The target is spore coat protein Z from Bacillales. The binder is a 66-residue minibinder that meets one edge of the target's sheet, along with nearby helices and loops.

Target sequence: MTCGGKYDSGNCVSDILREIADAQSDLLNDCVTSCEQSIADLLGDTSPSNNLDTVPVILYCKGTCKPFKGYGVPADDLGDAFASFYFRVKSVDKDNCAVLELLREEDDHGKDHKDHNQKDPRSPVQQNTSDLEVTGVCITVDLDCFCHITCLPAISAF

Starting binder: SEKLRERVADMLPDHRELLRHIAEQGQFTRITVIMRLEFEGRQLVVEADLRLLPDGEIDIDIRILN

Backbone model:
Amino acid sequence: MTCGGKYDSGNCVSDILREIADAQSDLLNDCVTSCEQSIADLLGDTSPSNNLDTVPVILYCKGTCKPFKGYGVPADDLGDAFASFYFRVKSVDKDNCAVLELLREEDDHGKDHKDHNQKDPRSPVQQNTSDLEVTGVCITVDLDCFCHITCLPAISAF
Amino acid sequence: SEKLRERVADMLPDHRELLRHIAEQGQFTRITVIMRLEFEGRQLVVEADLRLLPDGEIDIDIRILN
Repeated sequence: MTCGGKYDSGNCVSDILREIADAQSDLLNDCVTSCEQSIADLLGDTSPSNNLDTVPVILYCKGTCKPFKGYGVPADDLGDAFASFYFRVKSVDKDNCAVLELLREEDDHGKDHKDHNQKDPRSPVQQNTSDLEVTGVCITVDLDCFCHITCLPAISAF
Repeated sequence: SEKLRERVADMLPDHRELLRHIAEQGQFTRITVIMRLEFEGRQLVVEADLRLLPDGEIDIDIRILN
């Protein structure tokens, strides 16, 4: 018997992330149609509504049981390296390697208060979560390195 | 079962703090934690569903997955 129910890999974090990735793909089905959407728009606009597309997760390192902090550099601002404790899983392969996208809040609260803690938070509770969005920054991790996972309710992160 | 609940609850102080944080941010009142732990000589995989109640208490519902 394994966690997640649908997958049975012996790694409960991997099994859960696979289920989340499957569910997220079902919700984001028309993102792969953006070229076809442009062609269909010759007749007029359509607008999607009420799209939840992301289950944010926190991963916890084996041994220490502390939250894993991912670091990345945005492609459009190479001088603005940042960290996040919150991820959107993009894929999990057969070897339990996962591609995770870093999530963070857009920095729109008092623009002069760009808090260095938000760029490199020390813990998940020191990171603002009211408006987590995708960042385009992805990392690859070995899921065998984690002991447990926290899932937040689904959000719209795009 | 009651001893398991206490064992799991003792593992969750940081998760309780997390739930209060995201609720303070106005987003949500619940989180789900999936963890592996050793209990009475067995390896268990448990799901803990934490919900912040209107009175400020946190309700924890535990389910064994294996």

The site centres on the target strand from C147 to L152, with the loop from P124 to S130 and the helical residues C12 and I16 nearby. The binder's first strand pairs with the target strand through backbone hydrogen bonds, binder T32 to target C151 and binder I34 to target I149. Its first helix reaches target H148, I58 and the loop.

All structures and outcomes here come from computed models assessed at the interface, not from measurement. Each step makes a swap in the template, the best design so far.

## Step 1: V33T

V33T is predicted to be neutral. Binder V33, in the first strand, rests against target T150. Threonine keeps that contact and adds hydrogen bonds to T150 and the I149 backbone. Elsewhere, binder H15 meets target Y60, and binder R63 forms a salt bridge with target E36. These additions bring no net gain, so valine stays.

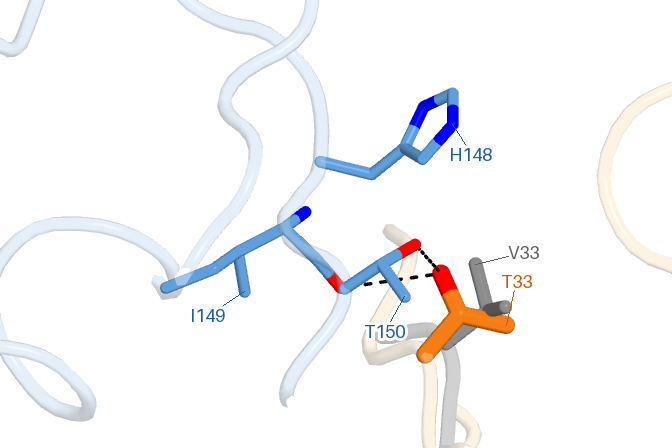
V33T beside target H148, I149 and T150, with the old side chain in gray, the new one in orange and target residues in blue. In every panel, a dashed line is a polar contact in that particular model; the text counts only contacts that most of the models share.

## Step 2: H15D

With H15D, predicted affinity falls. Binder H15, in the first helix, hydrogen-bonds to target H148. The aspartate variant cannot be placed reliably, so its contacts are unknown. A shorter, charged side chain may be a poor substitute for the ring here.

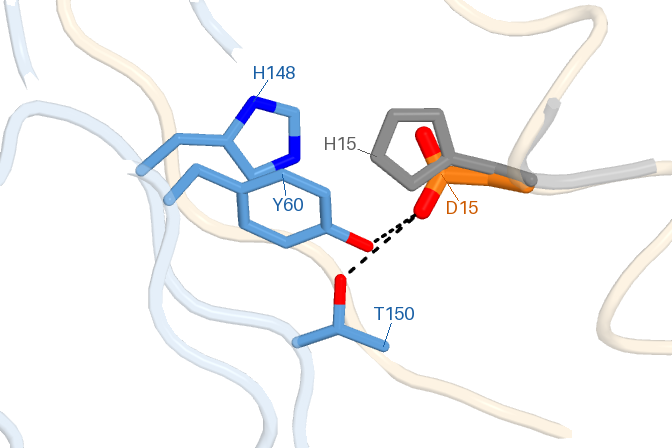
H15D with target Y60, H148 and T150.

## Step 3: L18M

L18M is expected to be a much weaker binder. Binder L18 extends from the first helix onto target I58 and V125, and with methionine the model finds no dependable arrangement. Both residues are hydrophobic, which suggests that leucine's compact, branched shape matters.

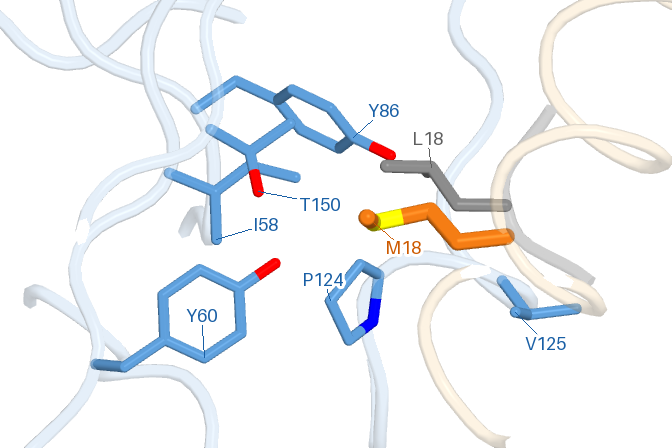
L18M among target I58, Y60, Y86, P124 and V125.

## Step 4: Q25H

Q25H is predicted to be strongly deleterious. Binder Q25, also in the first helix, hydrogen-bonds to the backbone of target T129 and lies against S130. The histidine complex is too uncertain to read, but a rigid ring may not reach the backbone as the flexible amide does.

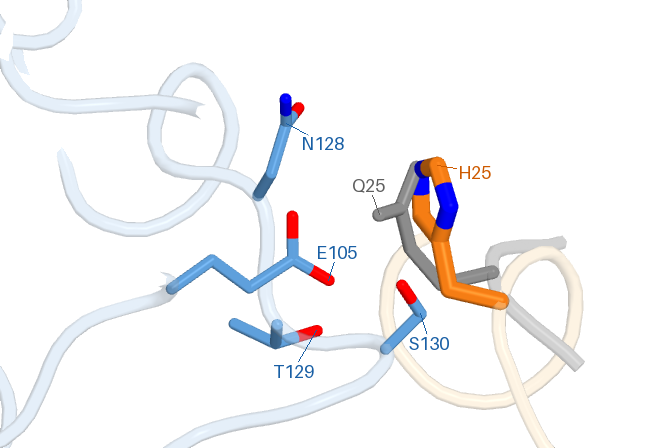
Q25H near target N128, T129 and S130.

## Step 5: E17L

Predicted affinity drops with E17L. Helical binder residue E17 touches target V125, which might seem a natural partner for leucine. Yet the variant has no well-defined binding mode, and the original contact does not explain the loss.

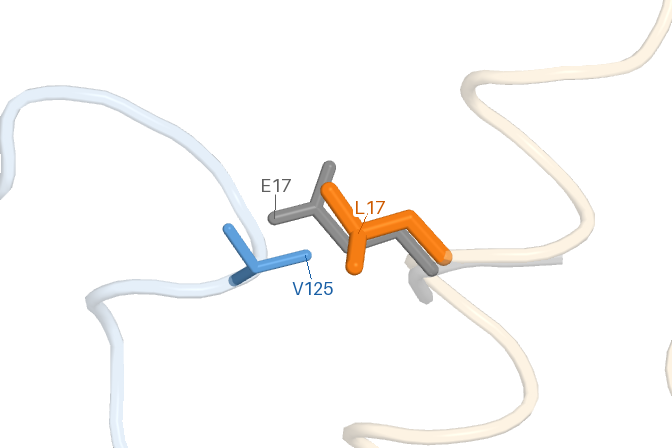
E17L next to target V125.

## Step 6: H21M

H21M makes predicted affinity fall sharply. From the first helix, binder H21 leans on target V125 and hydrogen-bonds to the backbone at V125 and Q127. Methionine leaves the binder's placement unresolved. It cannot donate side-chain hydrogen bonds, so it probably fails to hold the loop. The starting design remains the template.

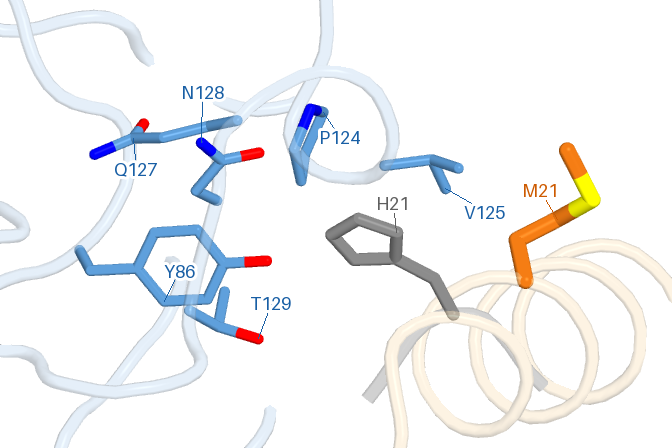
H21M by target P124, V125, Q127 and T129.

## Step 7: I22K

I22K is expected to be a much stronger binder. Binder I22, in the first helix, makes a nonpolar contact with target L152. Lysine turns to the loop instead, hydrogen-bonding to the backbone of P124, V125 and Q127 and to the T129 side chain, while lying along V125 and T129. Its amino group likely suits the loop's exposed carbonyl oxygens, and its long stem still offers nonpolar surface.

The neighbours adjust. Binder H15 gains packing and a hydrogen bond with target Y60, and binder L18 trades target I58 for P124. Binder H21 and Q25 lose their bonds to the target backbone at Q127 and T129, respectively. I22K joins the template.

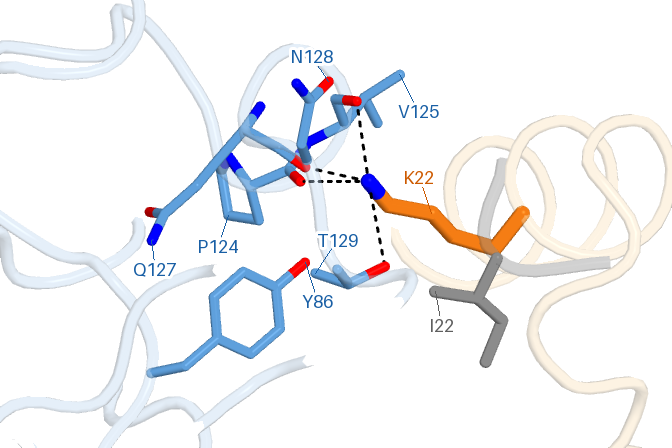
I22K with target P124, V125, Q127 and T129, the old binder overlaid on the new pose.

## Step 8: Q27E

Q27E leaves predicted affinity about where it was. Binder Q27, in the loop after the first helix, sits against target T129 and S130, hydrogen-bonding to T129 and the S130 backbone. Glutamate reproduces all of this, and its charge appears to add nothing. The template keeps glutamine.

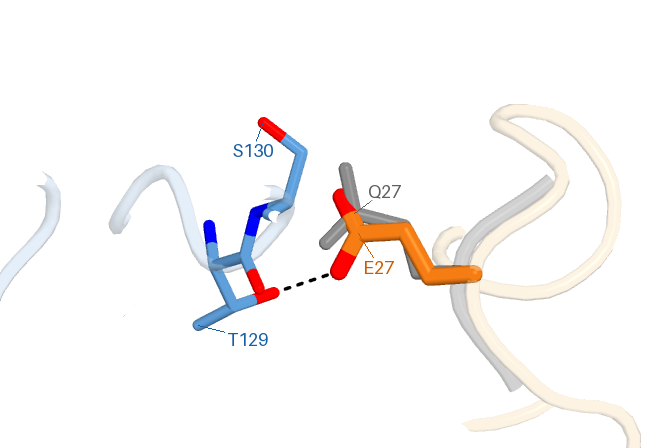
Q27E alongside target T129 and S130.

## Step 9: F28Y

F28Y is predicted to be highly deleterious. Binder loop residue F28 covers target L152 and P153, and so does tyrosine, so the contacts alone do not account for the drop. The added hydroxyl may be costly to accommodate at this nonpolar patch.

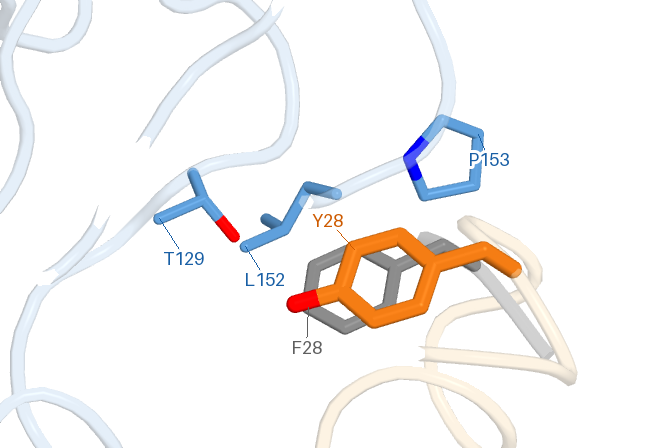
F28Y with target T129, L152 and P153.

## Step 10: V33T

On the template carrying K22, V33T is expected to be a weaker binder. Threonine replaces valine's packing against target T150 with a hydrogen bond. Binder H15 also bonds to T150, giving up its hydrogen bond and packing with target H148. The new polar contacts seem not to repay those losses, and valine is retained.

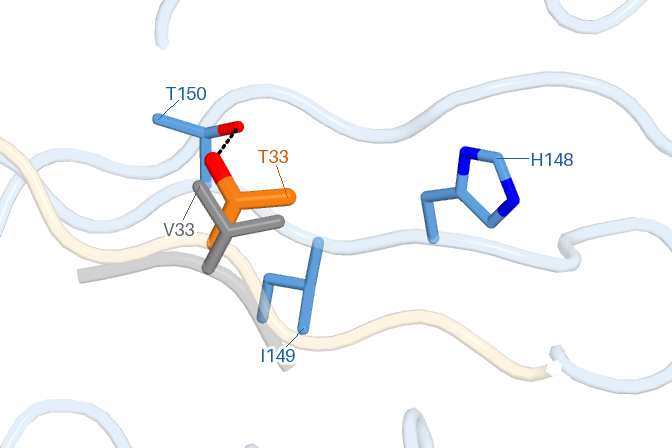
V33T opposite target H148, I149 and T150.

## Step 11: T29D

T29D is predicted to be neutral. Neither threonine nor aspartate at this binder loop position makes a consistent contact with the target, which probably explains the indifference. The swap is not kept.

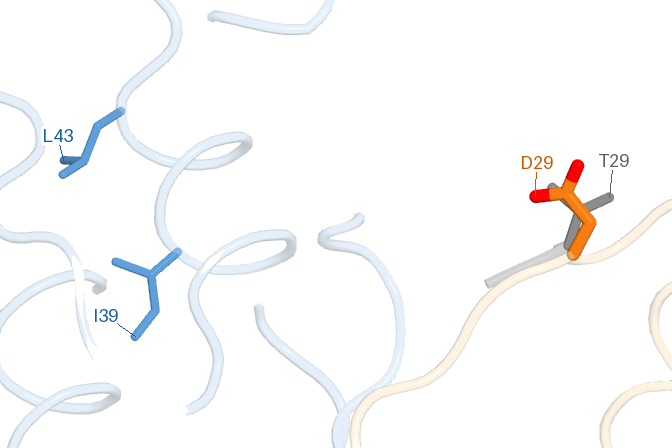
T29D with target I39 and L43.

## Step 12: F28K

Predicted affinity falls steeply with F28K. The phenylalanine ring that covers target L152 and P153 is gone, and the model no longer settles on a bound position. Together with the tyrosine result, this suggests that the patch prefers a wholly nonpolar side chain.

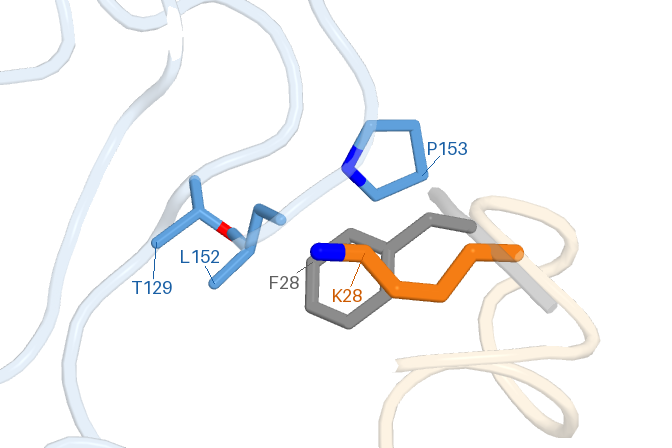
F28K near target T129, L152 and P153.

## Step 13: R36P

R36P is predicted to be beneficial. Binder R36, in the first strand, hydrogen-bonds to the backbone of target G10. Proline gives that up and nestles against target C12, which binder I34 and V45 also touch. Binder H15 loses its hydrogen bond to target Y60.

Proline often disrupts strands, but this position lies beyond the backbone pairing made by binder T32 and I34. A small, rigid ring may fill out the nonpolar cluster more usefully than a long, mobile arginine. The template now carries I22K+R36P.

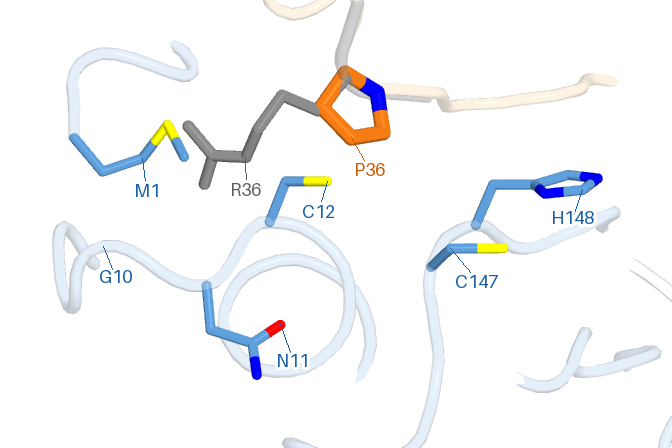
R36P among target G10, N11, C12, C147 and H148.

## Step 14: V33T

V33T lowers predicted affinity on this template too. Packing against target T150 again gives way to a hydrogen bond, and binder H15 regains its bond to target Y60. Threonine was neutral when it kept the packing and deleterious whenever it lost it, so the nonpolar contact appears to be what counts. Valine stays.

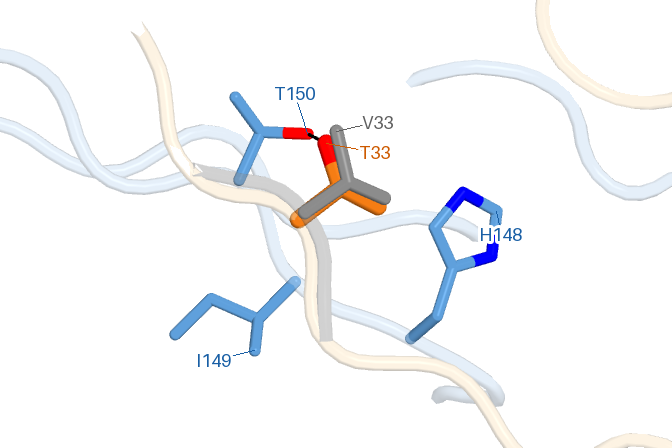
V33T facing target H148, I149 and T150.

## Step 15: Q27E

Q27E produces no appreciable change in predicted affinity. Here binder Q27 touches target S130 and bonds to its backbone. Glutamate stays against S130 but loses that bond, gaining packing and a hydrogen bond with target T129. The exchange seems even, and the template is unchanged.

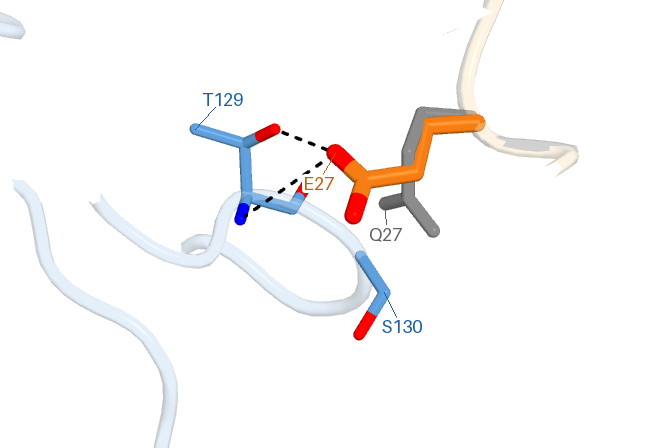
Q27E beside target T129 and S130.

## Step 16: E47R

With E47R, predicted affinity rises. Binder E47, in the second strand, only grazes target T33, S34 and C35. Arginine reaches the backbone of helical target residue S38 and hydrogen-bonds to it, probably because it is longer and can donate to a carbonyl. The charge reversal may also suit nearby target E36 and D41, though R47 makes no salt bridge with either. E47R is carried forward.

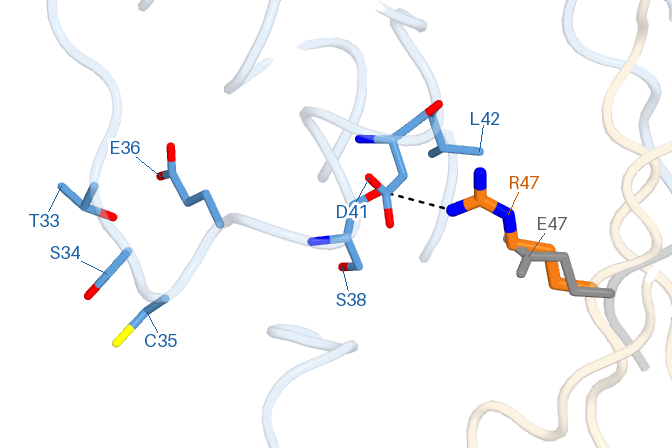
E47R with target T33, S34, C35, E36, S38 and D41.

## Step 17: Q27E

On the template with R47, Q27E is predicted to be neutral. Glutamine and glutamate both lie against target T129 and S130 and bond to T129 and the S130 backbone. The position appears to accept either, and glutamine stays.

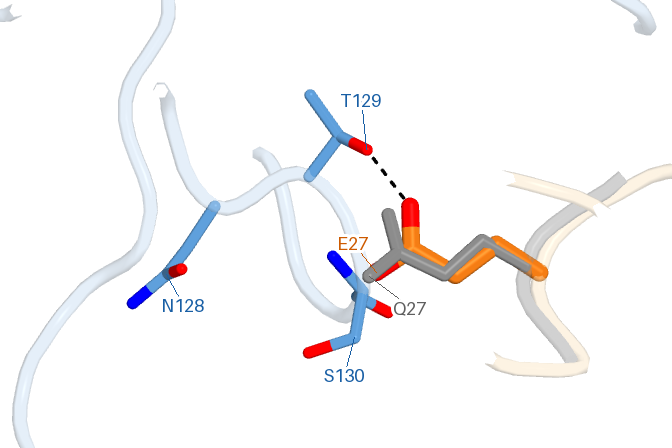
Q27E by target N128, T129 and S130.

## The resulting design

The best design carries I22K+R36P+E47R. It is expected to be a much stronger binder than the start, and its interface is modelled with confidence.

Final binder: SEKLRERVADMLPDHRELLRHKAEQGQFTRITVIMPLEFEGRQLVVRADLRLLPDGEIDIDIRILN

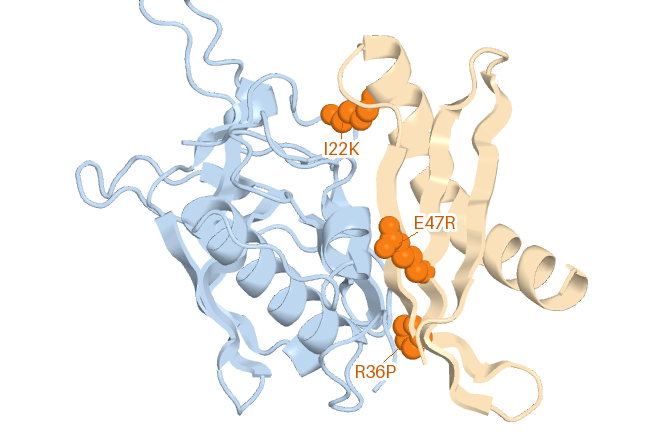
The whole final complex, with the target in pale blue, the binder in pale orange and the side chains that differ from the start as orange spheres.

## What this target wants

The predictions favor a paired strand supported by nonpolar side chains. Binder T32 and I34 bond to the target backbone at C151 and I149, binder I31 and M35 rest on target T150 and H148, and binder I34, P36 and V45 gather around target C12. Of these, only position 36 was varied, and proline is favored over arginine. Binder position 28 does best with phenylalanine over target L152 and P153.

Where the target offers backbone, the models favor long, positively charged hydrogen-bond donors: binder K22 at the P124 to T129 loop, and binder R47 at S38. Binder H15 on target H148, and binder L18 and H21 on target V125, complete the helix's hold. Binder R63 also forms a salt bridge with target D41, though no swap tests it.

The predictions argue against tyrosine or lysine at binder position 28 and, once K22 is present, threonine at 33. They also disfavor H15D, E17L, L18M, H21M and Q25H, each tried only on the starting design. Negative charge at binder position 27 or 29 is tolerated but brings no predicted gain.